# Editing an antibody Fv against a bacterial KTSC domain protein

The target is a bacterial KTSC domain-containing protein, possibly just one domain of it.

Target sequence: MIKTLTKVNSSMVYAVGYDPDEELLEVVFTSGKIWGYENVPKEEYKSLINSRSIGSYMKENIIDCYPDFSIS

Starting Fv: VH: EVKLVESGGGLVQPGGSLRLACATSGFEFSDGEFSWVRQPPGKALEWLGFIRTKRRGGTTEYSASVKGRFTISRDNSQSSLYLQMNTLRAEDSATYYCARLGIKNNPGKIYWGQGTLVTVSA VL: DIVMTQSPSSLAVSAGEKVTMNCKSSQSVFNEDLGINKLAWYQQKPGQSPKLLIYWASNRYSGVPDRFTGSGSGTDFALTISSVQAEDLAVYYCKQSYTGITFGGGTKLEIK

Backbone model:
Amino acid sequence: MIKTLTKVNSSMVYAVGYDPDEELLEVVFTSGKIWGYENVPKEEYKSLINSRSIGSYMKENIIDCYPDFSIS
Amino acid sequence: EVKLVESGGGLVQPGGSLRLACATSGFEFSDGEFSWVRQPPGKALEWLGFIRTKRRGGTTEYSASVKGRFTISRDNSQSSLYLQMNTLRAEDSATYYCARLGIKNNPGKIYWGQGTLVTVSA
Amino acid sequence: DIVMTQSPSSLAVSAGEKVTMNCKSSQSVFNEDLGINKLAWYQQKPGQSPKLLIYWASNRYSGVPDRFTGSGSGTDFALTISSVQAEDLAVYYCKQSYTGITFGGGTKLEIK
Repeated sequence: MIKTLTKVNSSMVYAVGYDPDEELLEVVFTSGKIWGYENVPKEEYKSLINSRSIGSYMKENIIDCYPDFSIS
Repeated sequence: EVKLVESGGGLVQPGGSLRLACATSGFEFSDGEFSWVRQPPGKALEWLGFIRTKRRGGTTEYSASVKGRFTISRDNSQSSLYLQMNTLRAEDSATYYCARLGIKNNPGKIYWGQGTLVTVSA
Repeated sequence: DIVMTQSPSSLAVSAGEKVTMNCKSSQSVFNEDLGINKLAWYQQKPGQSPKLLIYWASNRYSGVPDRFTGSGSGTDFALTISSVQAEDLAVYYCKQSYTGITFGGGTKLEIK
């Protein structure tokens, strides 16, 4: 699990973490569920955290676009 | 361009074994998560199982219909996916497809090969 | 395992007619965290591998004609073709990806 999480302003997502060496995005949903996304480029992560809507960005660019797994 | 090509199909007797291969190109194979799917002639598609990315250890899961008889493996150095089929039965006769998920720009898309035909007949 | 039931198993219509086919899942495929239904529709023409038409119940994949419309939520889904063309001769499959992957039994569309 990534140690440094960035809280975000979103009804869907509570926080995100990113490991540039592993290209791993970790997403903490407001439900408390945590998901990992593999092979996520740094520029994708930057675009996600700087987007006007984190939830919309997730749906349009992340969900079902990268291998994912439940962290818990 | 993402490409998957199945091979190794053919005629085999019940109780026999067969190994299918899936050659891939157009993406970094080690980043891929892959599945095998089959379709008996004139019948529905059936998901057989999948193999995780190299980073996730290439671990596998199987449908109940093939668990214990079929083995999915990957060779990251040759960008190839395999299906070892043992103890074959007549109901295993089908076209077998390899498939990839999780490619950027296409949520939910499965990239399919053209399939390879397996016929299990006495 | 989530069982996907498609109806009807086959149908035949004249070109230009509207058709609707249905897909029902044995449990909800709605992901509440994401606000999406993990349901897709595939078209398989004779001798070809399946091609994606619709993802997340209602989103058309790139290049799919506007005559194809996906609808529904939770457990009940439909694919509608507003004006069937000869090239739409195919078997149509729904697929869930909420937990594991399961395909429906297919609906065969024939053109009279």

The site spans strands, loops and part of a helix, mixing aromatic and hydrophobic residues such as Phe29, Ile63 and Tyr66 with charged ones such as Lys33, Glu38 and Asp64. Target residues carry no prefix, while H: and L: mark the binder's heavy and light chains. Numbering is sequential along each chain. All structures here are predicted, and every binding outcome is computed from them rather than measured.

Initially, CDR-H2 lies against Glu38 and Phe69, CDR-H3 follows Cys65 and Tyr66, and the light chain covers Phe29, Ile63 and Asp64. This design begins as the current lead.

## Trial 1: H:T53L/L:D33Y

H:Thr53 hydrogen-bonds to Glu38 and rests against Pro67. In CDR-L1, L:Asp33 contacts Phe29, hydrogen-bonds to Ser31 and forms a salt bridge with Lys33. The pair is predicted to weaken binding greatly. No reliable pose emerges, though larger, greasier side chains plausibly suit one or both polar sites poorly.

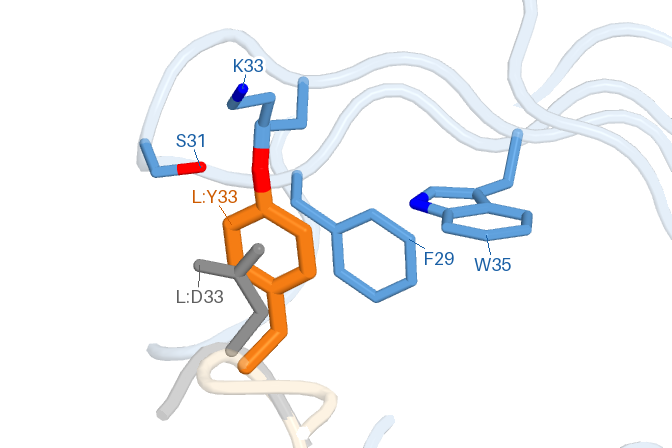
L:D33Y is shown with the old side chain gray, the new one orange, and target Phe29, Ser31, Lys33 and Trp35 blue. Throughout, dashed lines are the polar contacts of just the one model drawn; the discussion ignores those that don't recur across predictions.

## Trial 2: H:T53R/H:G102A/H:I103L/H:G108L

H:Thr53 bonds to Glu38, while the three CDR-H3 residues only graze the stretch from Asp64 to Pro67. This set is predicted to be strongly deleterious. Arginine might seem a natural partner for Glu38, but the Fv cannot be placed confidently, and the cause stays unresolved.

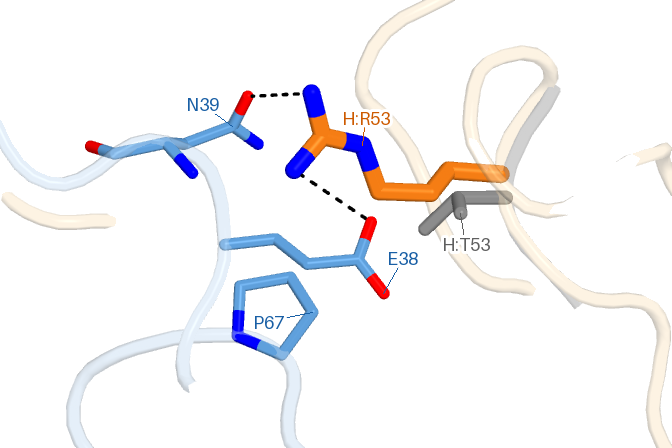
H:T53R appears beside target Glu38, Asn39 and Pro67.

## Trial 3: H:D31H/H:N105G/H:N106Q/L:G35Q

H:Asp31, in CDR-H1, lies against Asn39 and bonds to it through the backbone. H:Asn105, H:Asn106 and L:Gly35 brush Cys65, Asp64 and Lys59, respectively. Together the edits are predicted to strengthen binding, and all enter the current lead. The contacts hardly change and do not explain the gain, although removing a negative charge near an acidic surface may help.

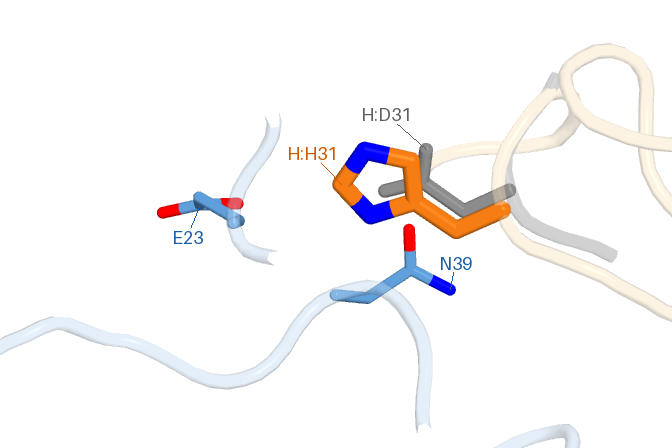
H:D31H is drawn with target Glu23 and Asn39.

## Trial 4: H:E33M/H:K104R/L:Q35Y

H:Glu33 rests on Pro67, and L:Gln35 skims Lys59. H:Lys104 pairs with Glu44, hydrogen-bonds to Asn61 and leans on Tyr66. Binding is predicted to weaken. H:Met33 keeps Pro67 and L:Tyr35 reaches Met12, while H:Arg104 engages Pro41, Cys65 and Tyr66, leaving Glu44 and Asn61. The new contacts apparently bring no net benefit, and no single edit can be blamed.

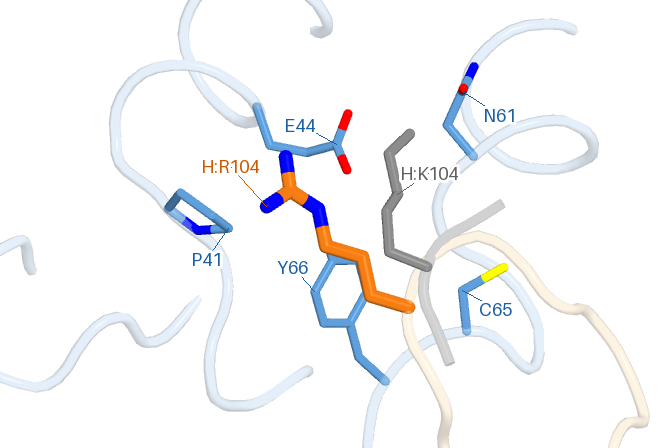
Target Pro41, Glu44, Asn61, Cys65 and Tyr66 surround H:K104R.

## Trial 5: H:H31N/H:K104V/H:P107G

H:His31 contacts Asn39, H:Lys104 reaches Glu44, Asn61 and Tyr66, and H:Pro107 sits on Cys65. The prediction is for much weaker binding, with no dependable pose. Replacing proline with glycine may loosen CDR-H3, and β-branched valine may fit its backbone poorly.

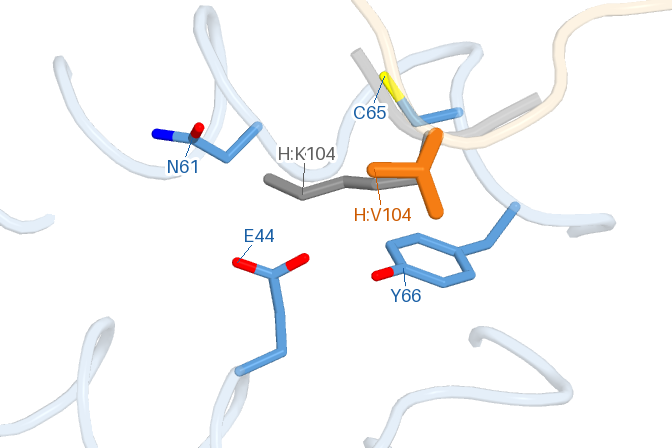
H:K104V is shown with target Glu44, Asn61, Cys65 and Tyr66.

## Trial 6: H:I103V/L:D33Q

H:Ile103 grazes Asp64 and Cys65, while L:Asp33 engages Phe29, Ser31 and Lys33. These edits are predicted to be deleterious. L:Gln33 keeps all three neighbors but loses the salt bridge, H:Val103 makes no lasting contact, and H:Lys104 loses its bond to Asn61. The longer, uncharged glutamine is the likelier cause, since the isoleucine touched so little.

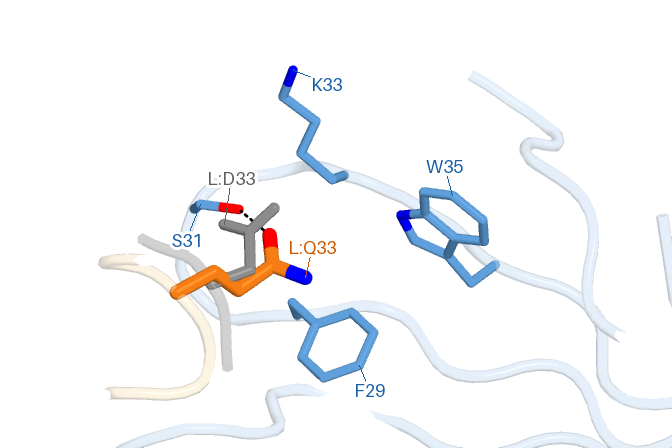
L:D33Q appears among target Phe29, Ser31, Lys33 and Trp35.

## Trial 7: H:H31T/H:K104E/H:P107I/L:W56E

H:His31 meets Asn39, H:Lys104 pairs with Glu44, and H:Pro107 touches Cys65. L:Trp56, in CDR-L2, covers Lys59, Ile63 and Asp64, hydrogen-bonding to the last. The combination is predicted to weaken binding sharply. No convincing complex forms, perhaps because it removes a broad aromatic surface and puts carboxylates where Glu44 and Asp64 would repel them.

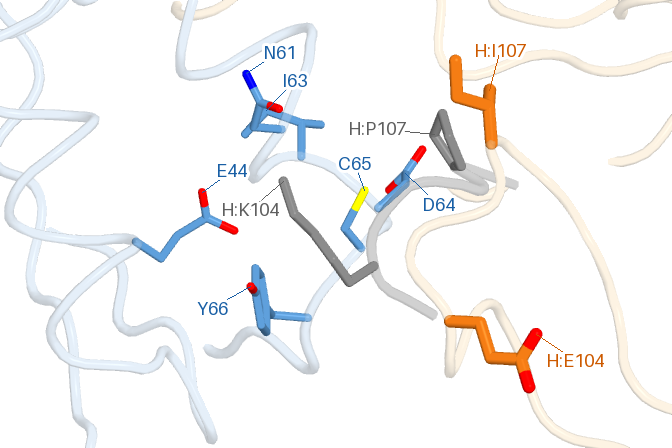
H:K104E/H:P107I is laid onto the earlier design's pose, beside target Glu44, Asn61 and Ile63 through Tyr66.

## Trial 8: H:R56M/L:K38H

H:Arg56 lies against Glu38 and Phe69, and L:Lys38 forms a salt bridge with Asp64. Changing both is predicted to be highly deleterious. The pose is uncertain, but losing positive charge opposite acidic residues is a reasonable explanation: histidine is shorter than lysine and mostly neutral.

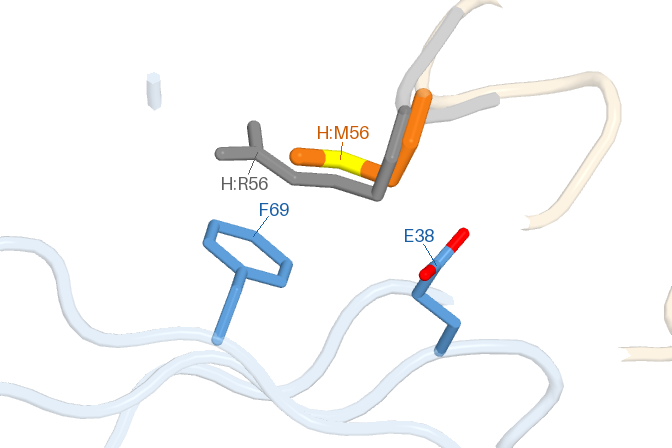
H:R56M is drawn beside target Glu38 and Phe69.

## Trial 9: H:T53A/H:G105I/H:P107G/L:D33G

H:Thr53 bonds to Glu38, H:Gly105 skims Cys65, H:Pro107 rests on it, and L:Asp33 engages Phe29, Ser31 and Lys33. Predicted binding weakens greatly, and the Fv finds no trustworthy placement. Stripping hydrogen-bonding groups from both chains while altering CDR-H3 flexibility could account for this.

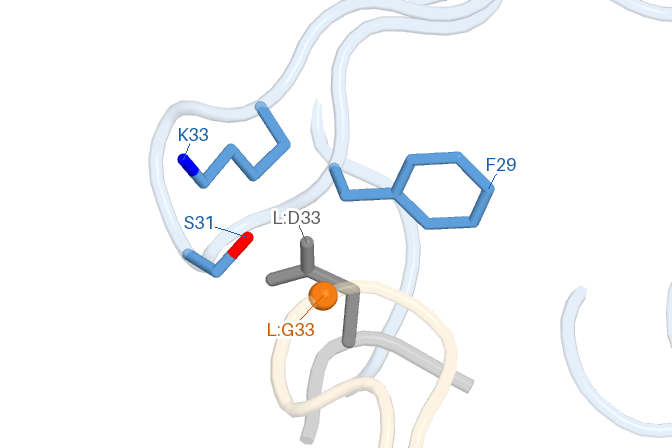
Target Phe29, Ser31 and Lys33 frame L:D33G.

## Trial 10: H:K104P/L:L34M

H:Lys104 contacts Glu44, Asn61 and Tyr66. L:Leu34 nestles against Phe29 and Ile63, with a backbone hydrogen bond to Lys59. The pair is predicted to be beneficial and joins the current lead.

H:Pro104 keeps only Tyr66, so the lysine's polar contacts are dispensable here. L:Met34 loses the Lys59 bond but adds Trp35 and Tyr37. Next door, L:Asp33 trades its salt bridge for packing against Lys33 and gains a hydrogen bond to Trp35. Flexible methionine probably fills the aromatic patch better, and proline may stiffen CDR-H3.

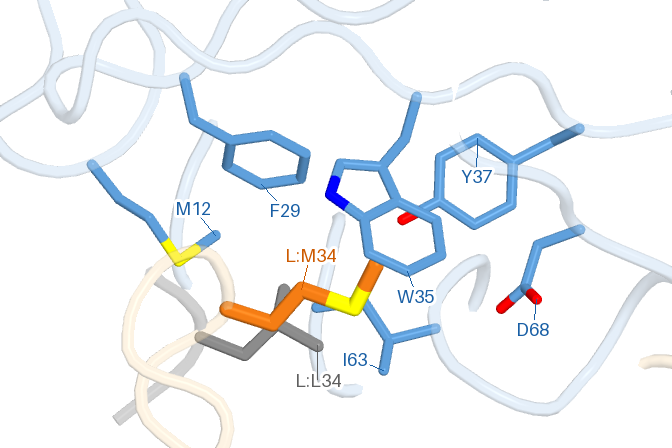
L:L34M is shown with target Phe29, Trp35, Tyr37 and Ile63.

## Trial 11: H:R55T/H:G58Y/H:I103V

In CDR-H2, H:Arg55 forms a salt bridge with Glu22 and H:Gly58 has no stable contact. H:Ile103 brushes Asp64 and Cys65. This set is predicted to strengthen binding and is carried forward. H:Thr55 now lies against Glu38, which H:Arg56 releases, while H:Tyr58 and H:Val103 add no contacts. CDR-H2 may settle more comfortably, but the contacts explain little.

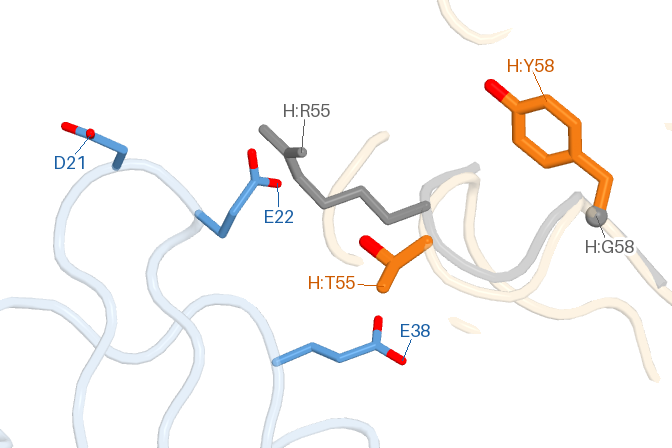
H:R55T/H:G58Y appears with target Asp21, Glu22 and Glu38.

## Trial 12: H:G108Q/L:G100L

H:Gly108 scarcely reaches Asp64, and L:Gly100, in CDR-L3, has no persistent target contact. Stronger binding is predicted, so the current lead takes both edits. H:Gln108 hydrogen-bonds to Asp64, joining L:Lys38 and L:Trp56 around that residue. An amide donor suits the carboxylate and may explain the gain, although L:Leu100, still without a partner, could help indirectly.

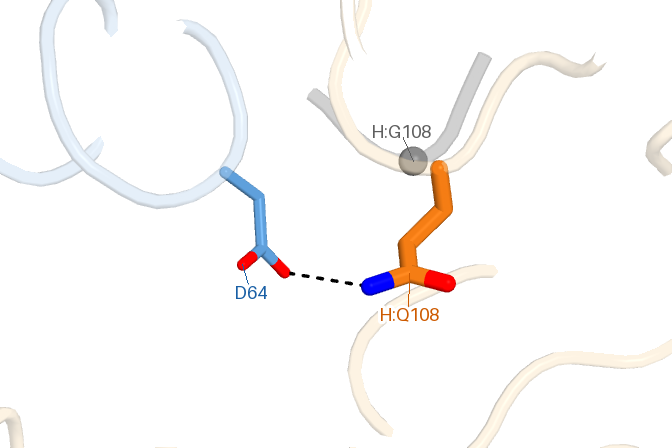
H:G108Q is drawn next to target Asp64.

## Trial 13: H:T55I/H:R56F/L:D33S

H:Thr55 touches Glu38 and H:Arg56 touches Phe69. L:Asp33 fits against Phe29, Lys33 and Trp35, bonding to Ser31 and Trp35. The edits are predicted to be strongly deleterious. H:Ile55 adds Leu24 and Phe69, and H:Phe56 keeps Phe69, but L:Ser33 retains only Phe29 and Ser31, and L:Met34 loses Tyr37. Erosion of the CDR-L1 network, perhaps with the lost arginine charge, seems to outweigh the extra hydrophobic contact.

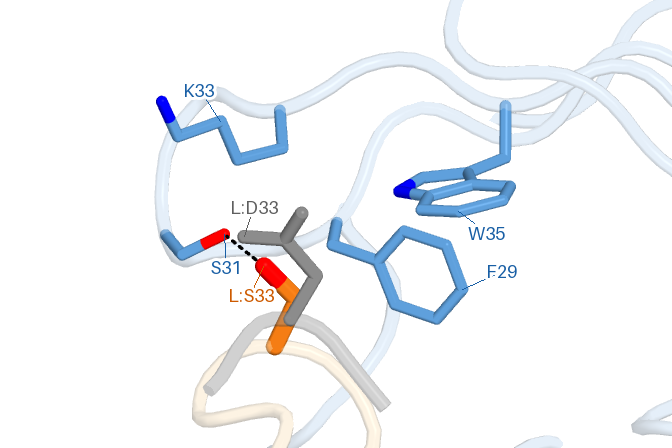
L:D33S is shown among target Phe29, Ser31, Lys33 and Trp35.

## Trial 14: L:N31Y/L:M34Y

L:Asn31 grazes Trp35, while L:Met34 lies among Phe29, Trp35, Tyr37 and Ile63. The two tyrosines are predicted to weaken binding greatly. Yet L:Tyr31 rests on Trp35, and L:Tyr34 keeps methionine's partners while bonding to Tyr37 and Asp68. Between them, L:Asp33 loses its packing against Phe29 and Trp35, suggesting that the rings crowd the loop out of position.

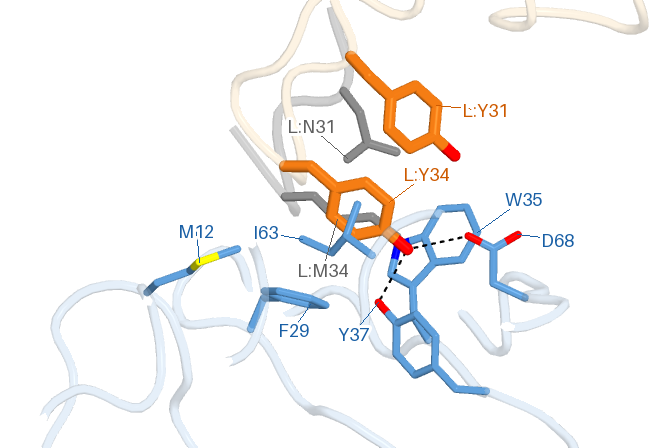
L:N31Y/L:M34Y appears with target Phe29, Trp35, Tyr37, Ile63 and Asp68.

## Trial 15: H:T55S/H:G102R/L:D33G/L:Q35N

H:Thr55 contacts Glu38, H:Gly102 skims Asp64 and Cys65, L:Asp33 bonds to Ser31 and Trp35, and L:Gln35 brushes Lys59. The predicted effect is deleterious. H:Ser55 hydrogen-bonds to Glu38, and H:Arg102 forms salt bridges with Asp64 and Asp68 while lying against Tyr66 and Pro67. However, L:Gly33 and L:Asn35 make only glancing contact, and H:Glu33 leaves Pro67. Losing the aspartate's bonds may cost more than the arginine returns.

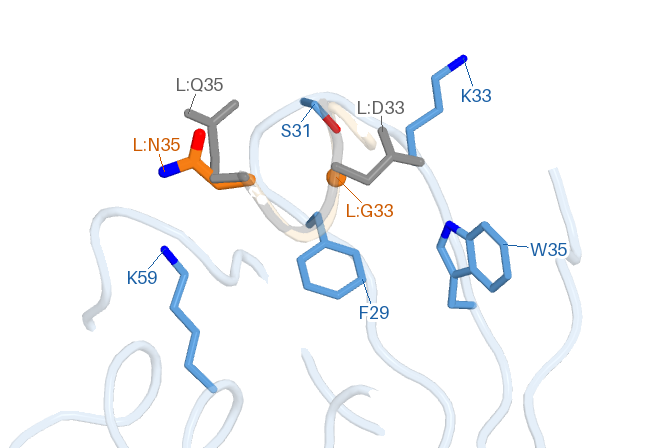
L:D33G/L:Q35N is drawn with target Phe29, Ser31, Lys33, Trp35 and Lys59.

## Trial 16: H:Q108I/L:M34L

H:Gln108 bonds to Asp64, and L:Met34 spans Phe29, Trp35, Tyr37 and Ile63. Binding is predicted to weaken sharply. H:Ile108 has no stable contact, L:Leu34 reaches only Phe29 and Ile63, and L:Asp33 loses its hold on Trp35. Both the missing hydrogen-bond donor and the shorter reach into the aromatic patch plausibly contribute.

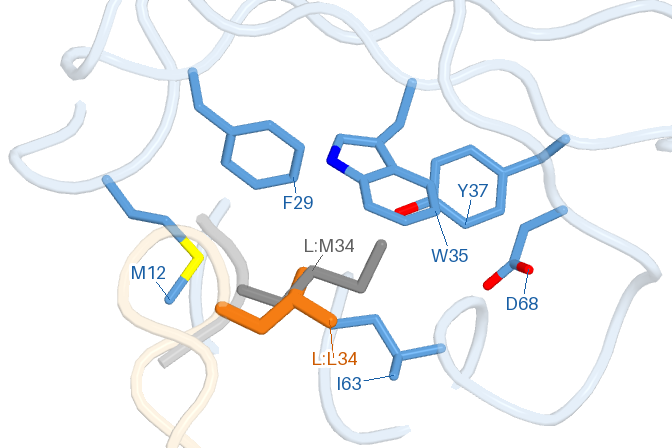
Target Phe29, Trp35, Tyr37 and Ile63 surround L:M34L.

## The resulting design

The best design comes from trial 12 and is predicted to bind much more strongly than the start, with a confidently modelled interface. It carries H:D31H/H:R55T/H:G58Y/H:I103V/H:K104P/H:N105G/H:N106Q/H:G108Q and L:L34M/L:G35Q/L:G100L.

Final Fv: VH: EVKLVESGGGLVQPGGSLRLACATSGFEFSHGEFSWVRQPPGKALEWLGFIRTKTRGYTTEYSASVKGRFTISRDNSQSSLYLQMNTLRAEDSATYYCARLGVPGQPQKIYWGQGTLVTVSA VL: DIVMTQSPSSLAVSAGEKVTMNCKSSQSVFNEDMQINKLAWYQQKPGQSPKLLIYWASNRYSGVPDRFTGSGSGTDFALTISSVQAEDLAVYYCKQSYTLITFGGGTKLEIK

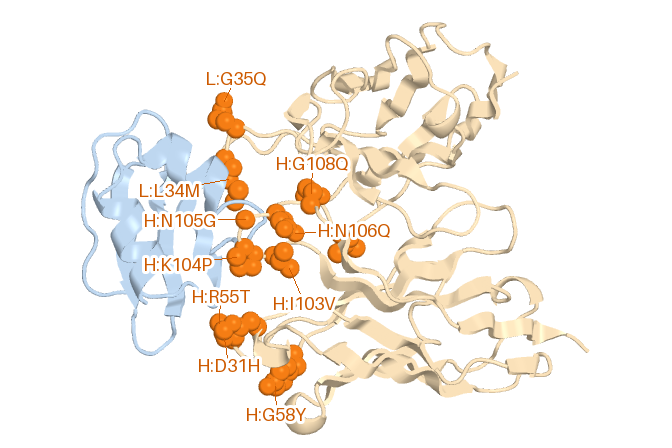
The whole final complex shows the target in pale blue, the binder in pale orange, and side chains that differ from the start as orange spheres.

## What this target wants from a binder

Every trial combines edits, so preferences at individual positions are inferences. In CDR-L1, the predictions favor a short, acidic hydrogen-bond acceptor, L:Asp33, facing Ser31 and Trp35; every variant replacing it fares worse. Beside it they favor a slender, flexible hydrophobe, L:Met34, spanning Phe29, Trp35, Tyr37 and Ile63.

Around Asp64 they favor positive charge from L:Lys38, a broad aromatic donor in L:Trp56 and an amide from H:Gln108. Rigid H:Pro104 and H:Pro107 suit Tyr66 and Cys65. Small polar H:Thr53 and H:Thr55 meet Glu38, long H:Arg56 reaches Phe69, and H:His31 holds Asn39 through packing and its backbone.

The predictions discourage paired bulky rings in CDR-L1, glycine in place of H:Pro107, and new carboxylates facing Glu44 and Asp64. Nor do they reward contacts for their own sake: designs improve while giving up salt bridges to Glu22 and Glu44, whereas variants that add bonds but disturb L:Asp33 fall behind.